Interviewer: The target is a TlpA family protein disulfide reductase from Gammaproteobacteria, possibly just one domain of it. Its sequence is MLGLLRRIENPQRLPEFHFVDSSGIKRTLADFSGKTVLINLWATWCPPCRQEMPSLDRLHARLGGDDFQVLAISTDLNGISVVQEFYRTAGIVSLEAYMDQDGETENTLKVPGLPTTLLVDKKGNAIAVRVGPAEWDSEEMERVIAAMRKQQSGAEKQ

The starting design is a 70-residue minibinder: MDWPLESLVEDLVRELIEEYPDATDEELKYMLGTKILKKYGPGLSPEEKAEFYEQNEDKMRAAIKKVRAQ

Backbone model:
């Protein structure tokens, strides 16, 4: 229960890393400035990744907007078309397909396995992590995410 | 792909435990599965990788338990 999302005890700002959006444009976390970002590293060949992706899509559909983003970044080496095909067959409609085809994101973030999900606050600090799949749109997970967003962003001012 | 030599898998598990001492056994399983497929799975299709992962989850768990008992 408390292991739904592991709090990082000494959050630090993530180093800069690049990934590619569905239009082929290089992006960084700066392009999502002002948002809490749930970064998910995954691959189409990874069964626990495939299992959880619909719940990430539903979470993004519910919470995504001005202050929250699910950022699903595929480590597939075969290019974006395998991700787009999975999105079509699995009914993924809210998530954009982002790519880490050269491994920069995975290596920079020191991703230990797939899937790995990081909660990143509005300042770019990794504040929580999960290795392994989850039901991301469950009431319990949404409450955990909301609590962590509130604690970190509320402590910033004054 | 066949399950790798047991001693090679156990070496990977030891590396993971050393690098991630706070990881649970379930977290280690996901890490181990990823590491095995990256090391021994080049040339497999995505479907073959998924099949290997699903068929060998129990062996991954067993290897983790065995190394922790040492």
């Amino acid at each position: 229960m408390l292991g739904l999302l592991r709090r990082i005890e000494n959050p630090q700002r993530l180093p800069e890393f690049h990934f590619v959006d569905s239009s082929g444009i290089k992006r960084t976390l700066a392009d999502f400035s002002g948002k809490t970002v749930l970064i998910n590293l995954w691959a189409t060949w990874c069964p626990p990744c495939r299992q959880e992706m619909p719940s990430l899509d539903r979470l993004h559909a519910r919470l995504g907007g001005d202050d929250f983003q699910v950022l699903a970044i595929s480590t597939d080496l075969n290019g974006i078309s395998v991700v787009q095909e999975f999105y079509r067959t699995a009914g993924i409609v809210s998530l954009e397909a982002y790519m880490d085809q050269d491994g920069e994101t995975e290596n920079t973030l020191k991703v230990p396995g797939l899937p790995t999900t990081l909660l990143v606050d509005k300042k770019g600090n990794a504040i929580a992590v999960r290795v392994g799949p989850a039901e991301w749109d469950s009431e319990e997970m949404e409450r955990v995410i909301a609590a962590m967003r509130k604690q970190q962003s509320g402590a910033e001012k004054q | 792909m066949d399950w790798p030599l047991e001693s090679l898998v156990e070496d990977l598990v030891r590396e993971l435990i050393e690098e991630y001492p706070d990881a649970t056994d379930e977290e280690l399983k996901y890490m181990l599965g990823t590491k095995i497929l990256k090391k021994y799975g080049p040339g497999l299709s995505p479907e073959e990788k998924a099949e290997f992962y699903e068929q060998n989850e129990d062996k991954m768990r067993a290897a983790i338990k065995k190394v922790r008992a040492q």

Where does it sit?

Designer: Mainly its second and third helices cover the target's Trp45, Pro47 and Pro48, the loop from Pro112 to Leu114, and the stretch from Val131 to Pro133. The target's Arg6 and Glu106 offer charged partners. All structures and outcomes here are computed predictions, untested by experiment.

Interviewer: The binder's Thr34, in helix 2, rests on the target's Gly113 and hydrogen bonds to the Leu114 backbone. What does threonine 34 to serine do to the complex?

Designer: It is predicted to weaken it. Serine keeps both interactions, so the contacts don't explain the loss. Threonine's extra methyl may fill space or help orient the hydroxyl.

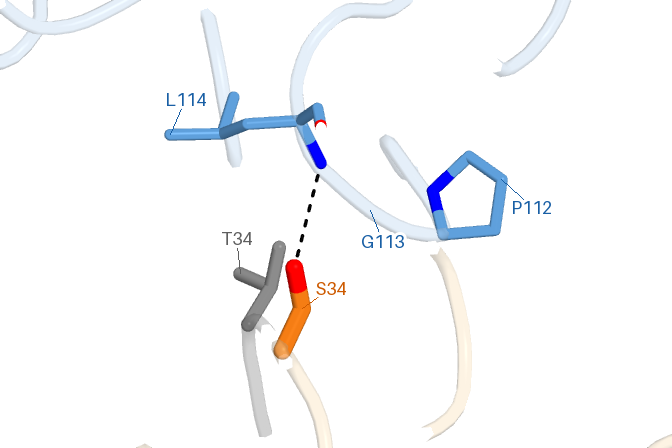
Threonine 34 to serine near the target's Gly113 and Leu114, with the old side chain gray, the new one orange and target residues blue. Dashes in these pictures mark polar contacts in a single prediction; the text goes by what most predictions agree on, which may be fewer bonds.

Interviewer: In helix 3, the binder's Glu54 lies against the target's Pro47. Is glutamate 54 to histidine favourable?

Designer: It is neutral in the predictions. Histidine makes no lasting contact with the target, which suggests the glutamate's contact contributes little. The starting sequence remains the working design.

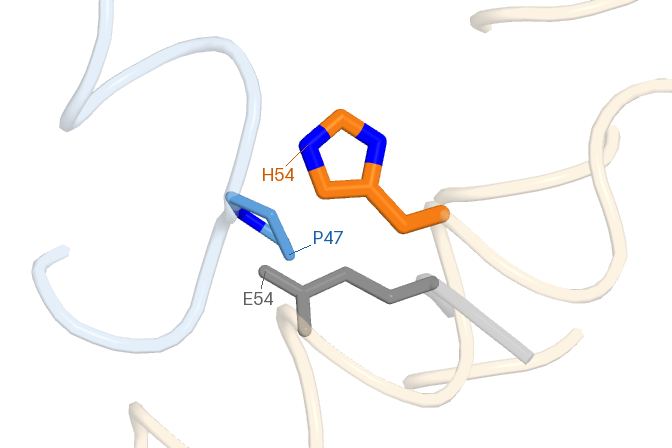
Glutamate 54 to histidine beside the target's Pro47.

Interviewer: The binder's Tyr30, in helix 2, spans the target's Pro48, Val131, Gly132 and Pro133. Does tyrosine 30 to leucine lose affinity?

Designer: Yes, predicted affinity falls sharply. Leucine reaches only Val131. Aromatic rings pack well against prolines and the exposed backbone of glycine, and a shorter, branched chain probably cannot cover that surface.

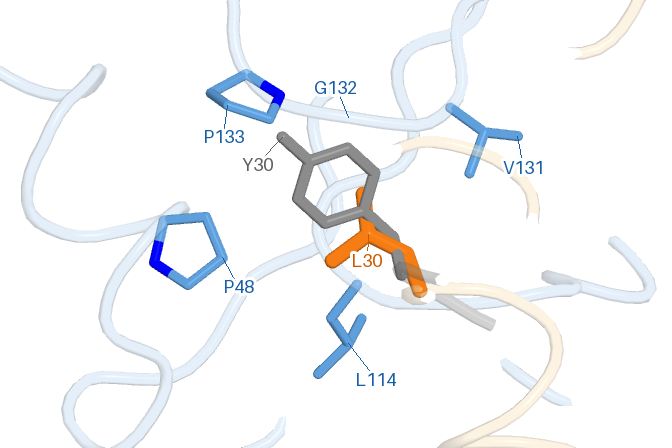
Tyrosine 30 to leucine among the target's Pro48, Val131, Gly132 and Pro133.

Interviewer: On the same helix, Glu27 forms a salt bridge with the target's Arg6 and leans on its Val131. Which way does binding move with glutamate 27 to alanine?

Designer: Downward, by the predictions. Alanine still touches Val131 but has no charge to pair with Arg6, the likely source of the loss.

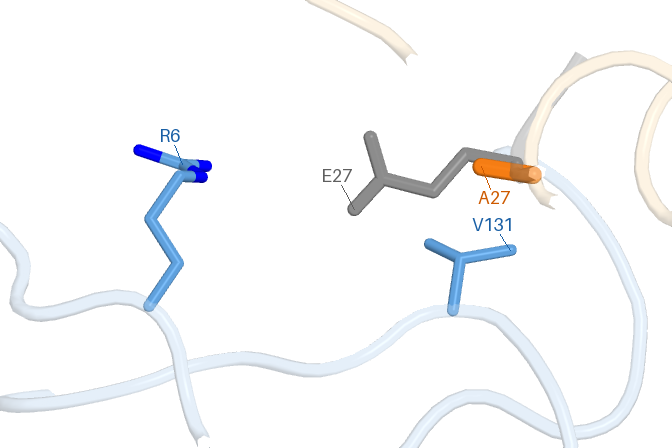
Glutamate 27 to alanine near the target's Arg6 and Val131.

Interviewer: Should I worry about glutamate 27 to threonine, which puts a hydroxyl in place of that salt-bridging group?

Designer: Yes, binding is predicted to worsen. Again the Val131 contact survives and the salt bridge goes. A short, neutral polar group apparently cannot replace a carboxylate that reaches the arginine.

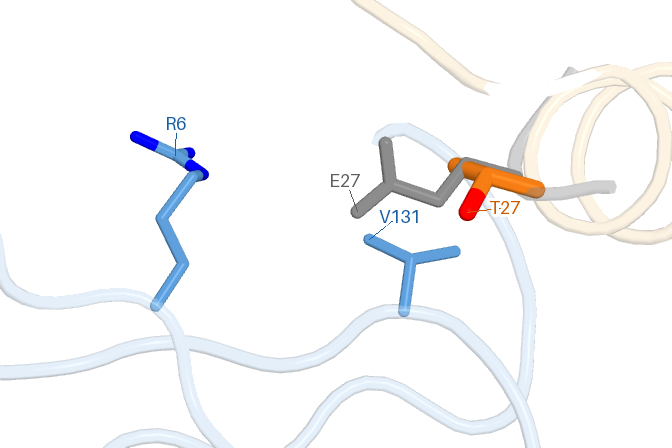
Glutamate 27 to threonine near the target's Arg6 and Val131.

Interviewer: Back to the binder's Tyr30, over the target's Pro48 and Val131 to Pro133. Does tyrosine 30 to methionine sacrifice binding strength?

Designer: Yes, a great deal of predicted strength. Methionine reaches Pro48 and Pro133 but misses Val131 and Gly132. Like leucine, it covers only part of the patch, so being hydrophobic seems insufficient.

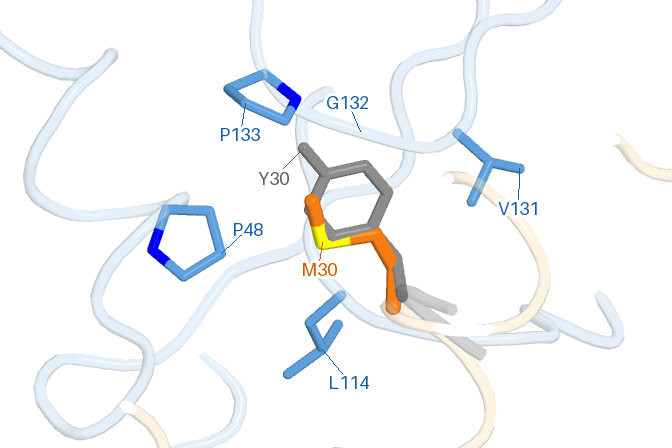
Tyrosine 30 to methionine among the target's Pro48, Val131, Gly132 and Pro133.

Interviewer: What does tyrosine 30 to glutamine, on that same patch, do to the complex?

Designer: It weakens the modelled complex severely, and the binder has no reliable placement, so I can't describe new contacts. A flexible chain ending in an amide probably suits this largely nonpolar surface poorly.

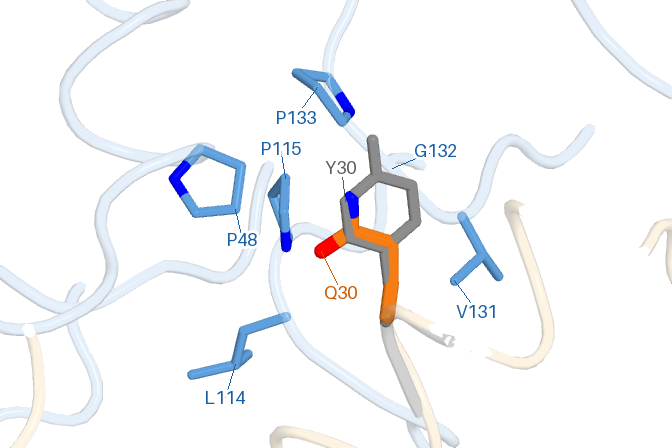
Tyrosine 30 to glutamine with the target's Pro48 and Val131 to Pro133.

Interviewer: The binder's Lys49, in helix 3, lies along the target's Trp45. Is lysine 49 to alanine favourable?

Designer: Neither favourable nor harmful, as computed. Alanine still touches Trp45, and the lysine's charge appears dispensable. The mutation is not carried forward.

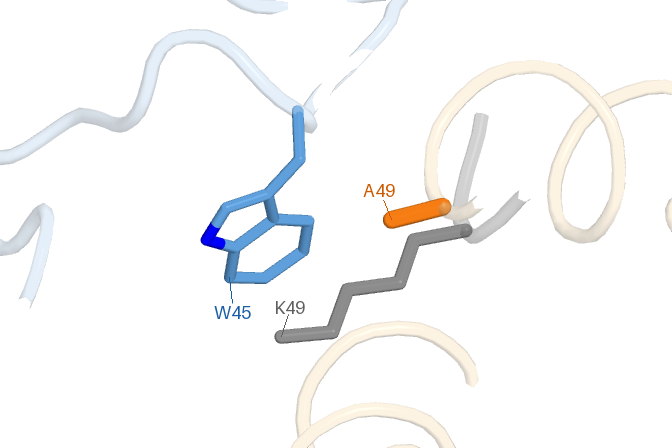
Lysine 49 to alanine beside the target's Trp45.

Interviewer: Further along that helix, Tyr53 sits on the target's Pro47 and Pro48. Does tyrosine 53 to phenylalanine lose affinity?

Designer: Yes, some loss is predicted. Phenylalanine still meets both prolines. The missing hydroxyl evidently matters in the model, but the contacts don't show why.

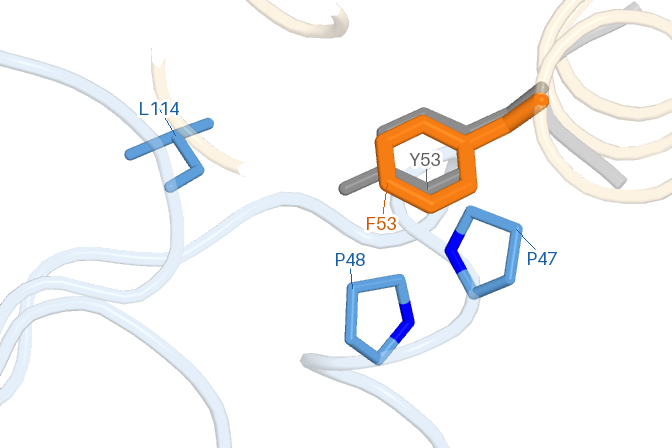
Tyrosine 53 to phenylalanine against the target's Pro47 and Pro48.

Interviewer: The binder's Ala50, also in helix 3, touches the target's Pro47. Which way does binding move with alanine 50 to tyrosine?

Designer: Upward, in the predictions. Tyrosine keeps Pro47 and extends to the target's Trp45 and Arg50, while the binder's Pro46 comes against the target's Asn78. The ring likely covers surface that a methyl leaves bare, and tryptophan, proline and arginine all make good partners for an aromatic. This becomes the working design.

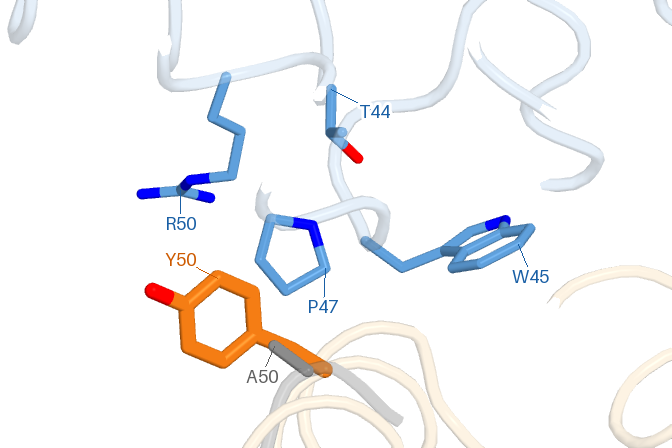
Alanine 50 to tyrosine among the target's Trp45, Pro47 and Arg50.

Interviewer: So the binder's Pro46, in helix 3, now meets the target's Asn78. Should I worry about proline 46 to tyrosine?

Designer: Yes, binding is expected to suffer. The tyrosine settles against the target's Trp45 instead of Asn78. Proline often suits the first turn of a helix, so the mutation may cost local structure as well as that contact.

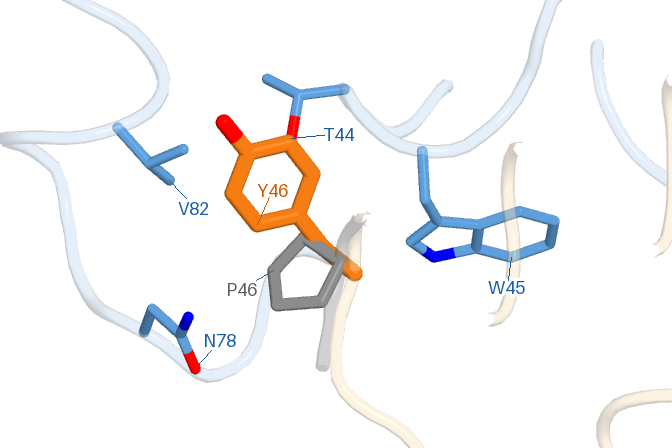
Proline 46 to tyrosine near the target's Trp45 and Asn78.

Interviewer: The binder's Leu37, in helix 2, also packs against the target's Trp45. Does leucine 37 to phenylalanine sacrifice strength?

Designer: Yes, the predicted loss is large. Phenylalanine still contacts Trp45, but the binder's Pro46 shifts from the target's Asn78 to Trp45. I infer that the bigger ring crowds a space that leucine already fits.

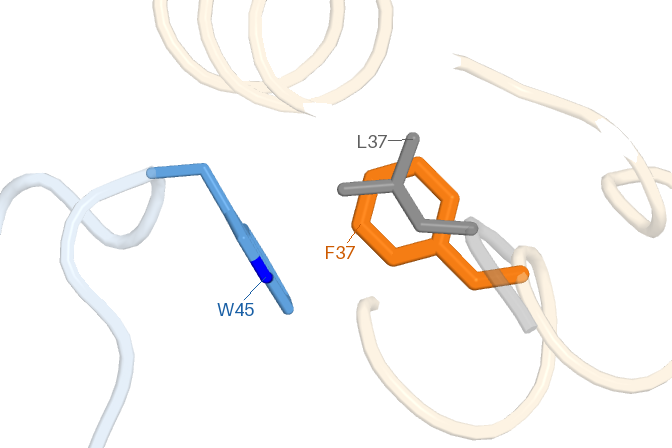
Leucine 37 to phenylalanine beside the target's Trp45.

Interviewer: In the working design, Tyr30 still covers the target's Pro48 and Val131 to Pro133. What does tyrosine 30 to arginine do?

Designer: It greatly weakens predicted binding, and the binder's position becomes uncertain. Arginine has length and a flat tip, but its charge probably finds no partner on this patch.

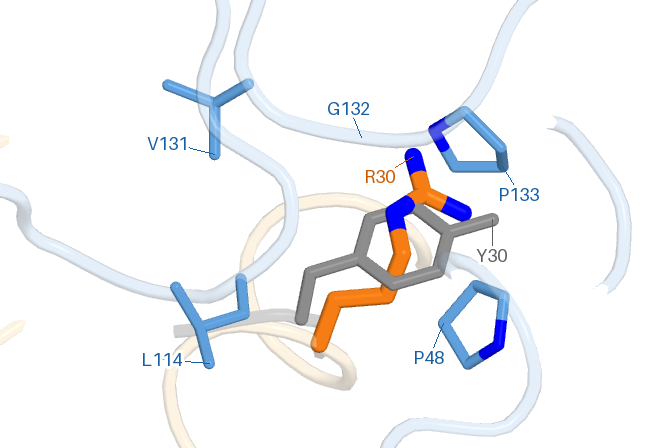
Tyrosine 30 to arginine with the target's Pro48 and Val131 to Pro133.

Interviewer: Is tyrosine 30 to lysine, at the same spot, favourable?

Designer: No, it is predicted to be strongly unfavourable, again without a dependable arrangement of the complex. Every replacement so far lacks the aromatic ring, the likeliest common cause. The polar and charged ones also leave the docking in doubt.

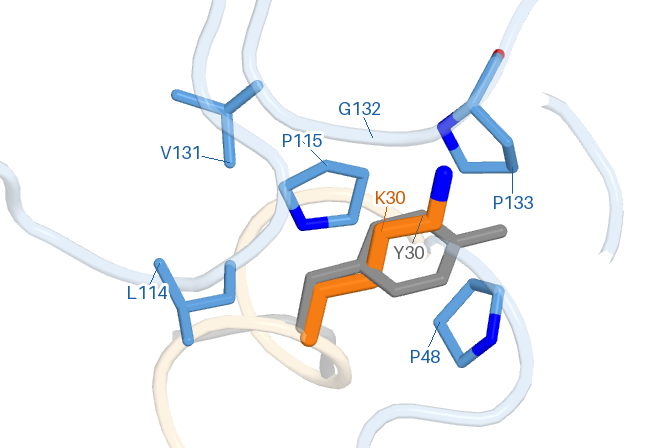
Tyrosine 30 to lysine, overlaid on the working design's pose, near the target's Pro48 and Val131 to Pro133.

Interviewer: The binder's Tyr53 still rests on the target's Pro47 and Pro48. With Tyr50 now nearby, does tyrosine 53 to phenylalanine lose affinity?

Designer: Yes, predicted affinity drops here too. Phenylalanine keeps both prolines and adds the target's Trp45, while the binder's Pro46 leaves the target's Asn78. That shift can't explain the earlier loss, so the missing hydroxyl remains the shared feature, its role unclear.

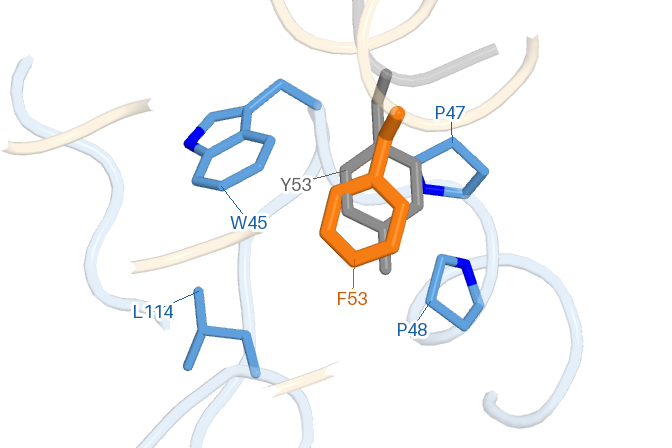
Tyrosine 53 to phenylalanine near the target's Trp45, Pro47 and Pro48.

Interviewer: The binder's Thr24, in the loop before helix 2, only grazes the target's Arg6. Which way does binding move with threonine 24 to isoleucine?

Designer: Nowhere; the prediction stays about flat. Isoleucine is just as marginal against Arg6, probably too peripheral for its hydrophobicity to pay. The working design keeps threonine.

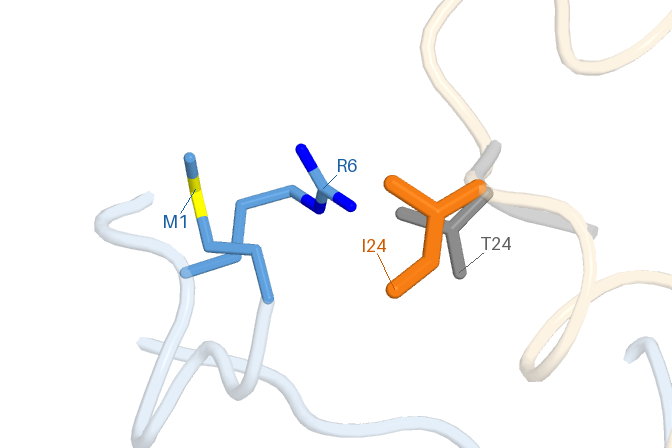
Threonine 24 to isoleucine near the target's Met1 and Arg6.

Interviewer: The binder's Lys49 still lies along the target's Trp45. Should I worry about lysine 49 to methionine?

Designer: No, it is predicted to enhance binding. The partner is still Trp45. Alanine made little difference in the starting design, so removing the charge is probably not the whole story. Methionine's long, nonpolar, sulfur-containing chain may fit the indole ring better. It joins Tyr50 in the working design.

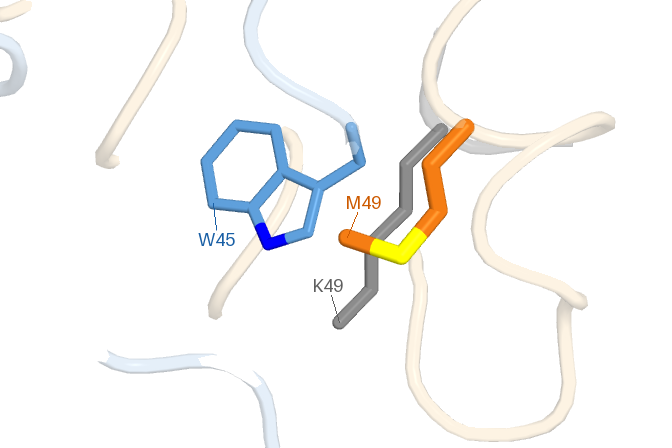
Lysine 49 to methionine beside the target's Trp45.

Interviewer: The binder's Lys38, in helix 2, forms a salt bridge with the target's Glu106. Does lysine 38 to arginine sacrifice strength?

Designer: No, predicted strength is about preserved. Arginine keeps the salt bridge and adds a hydrogen bond to the target's Thr75, with no clear benefit. Either positive side chain seems to serve, and lysine stays.

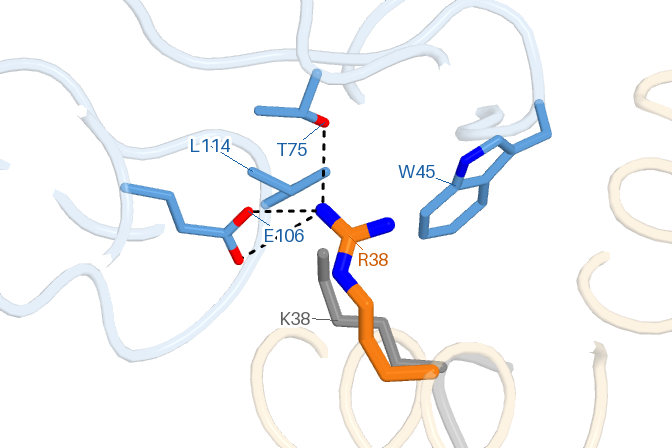
Lysine 38 to arginine near the target's Thr75 and Glu106.

Interviewer: Which design is best overall?

Designer: The one combining alanine 50 to tyrosine with lysine 49 to methionine. It is predicted to bind far better than the start, with a confidently modelled interface. Its sequence is MDWPLESLVEDLVRELIEEYPDATDEELKYMLGTKILKKYGPGLSPEEMYEFYEQNEDKMRAAIKKVRAQ

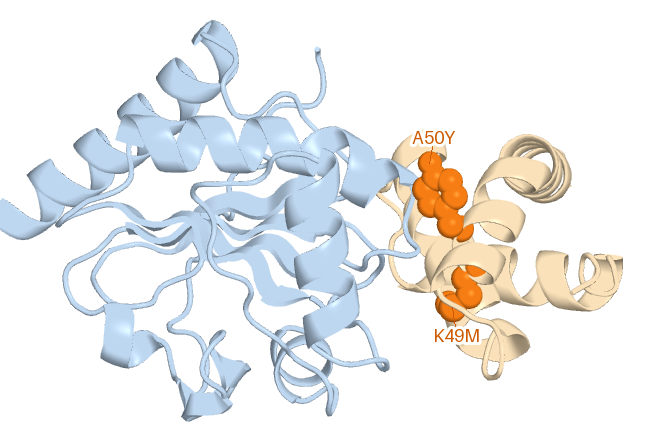
The final complex, with the target pale blue, the binder pale orange and the side chains that differ from the start as orange spheres.

Interviewer: What does this target want from a binder?

Designer: The predictions favor tyrosine at binder position 30, spread over the target's Pro48 and Val131 to Pro133, and tyrosine over phenylalanine at 53, on Pro47 and Pro48. Around the target's Trp45, they favor fitted packing: leucine at 37, methionine at 49 and tyrosine at 50, with proline at 46 against the target's Asn78.

They also favor threonine at 34, bonded to the target's Leu114 backbone, and glutamate at 27, paired with its Arg6. Lysine and arginine serve equally at 38, opposite the target's Glu106. The binder's Tyr20 and Met31 cover the target's Pro112 but are never varied, while positions 24 and 54 tolerate the mutations tried.

Above all, the predictions argue against a nonaromatic residue at 30 or the bulk of phenylalanine at 37. Serine at 34, tyrosine at 46 and short, neutral side chains at 27 also cost predicted binding.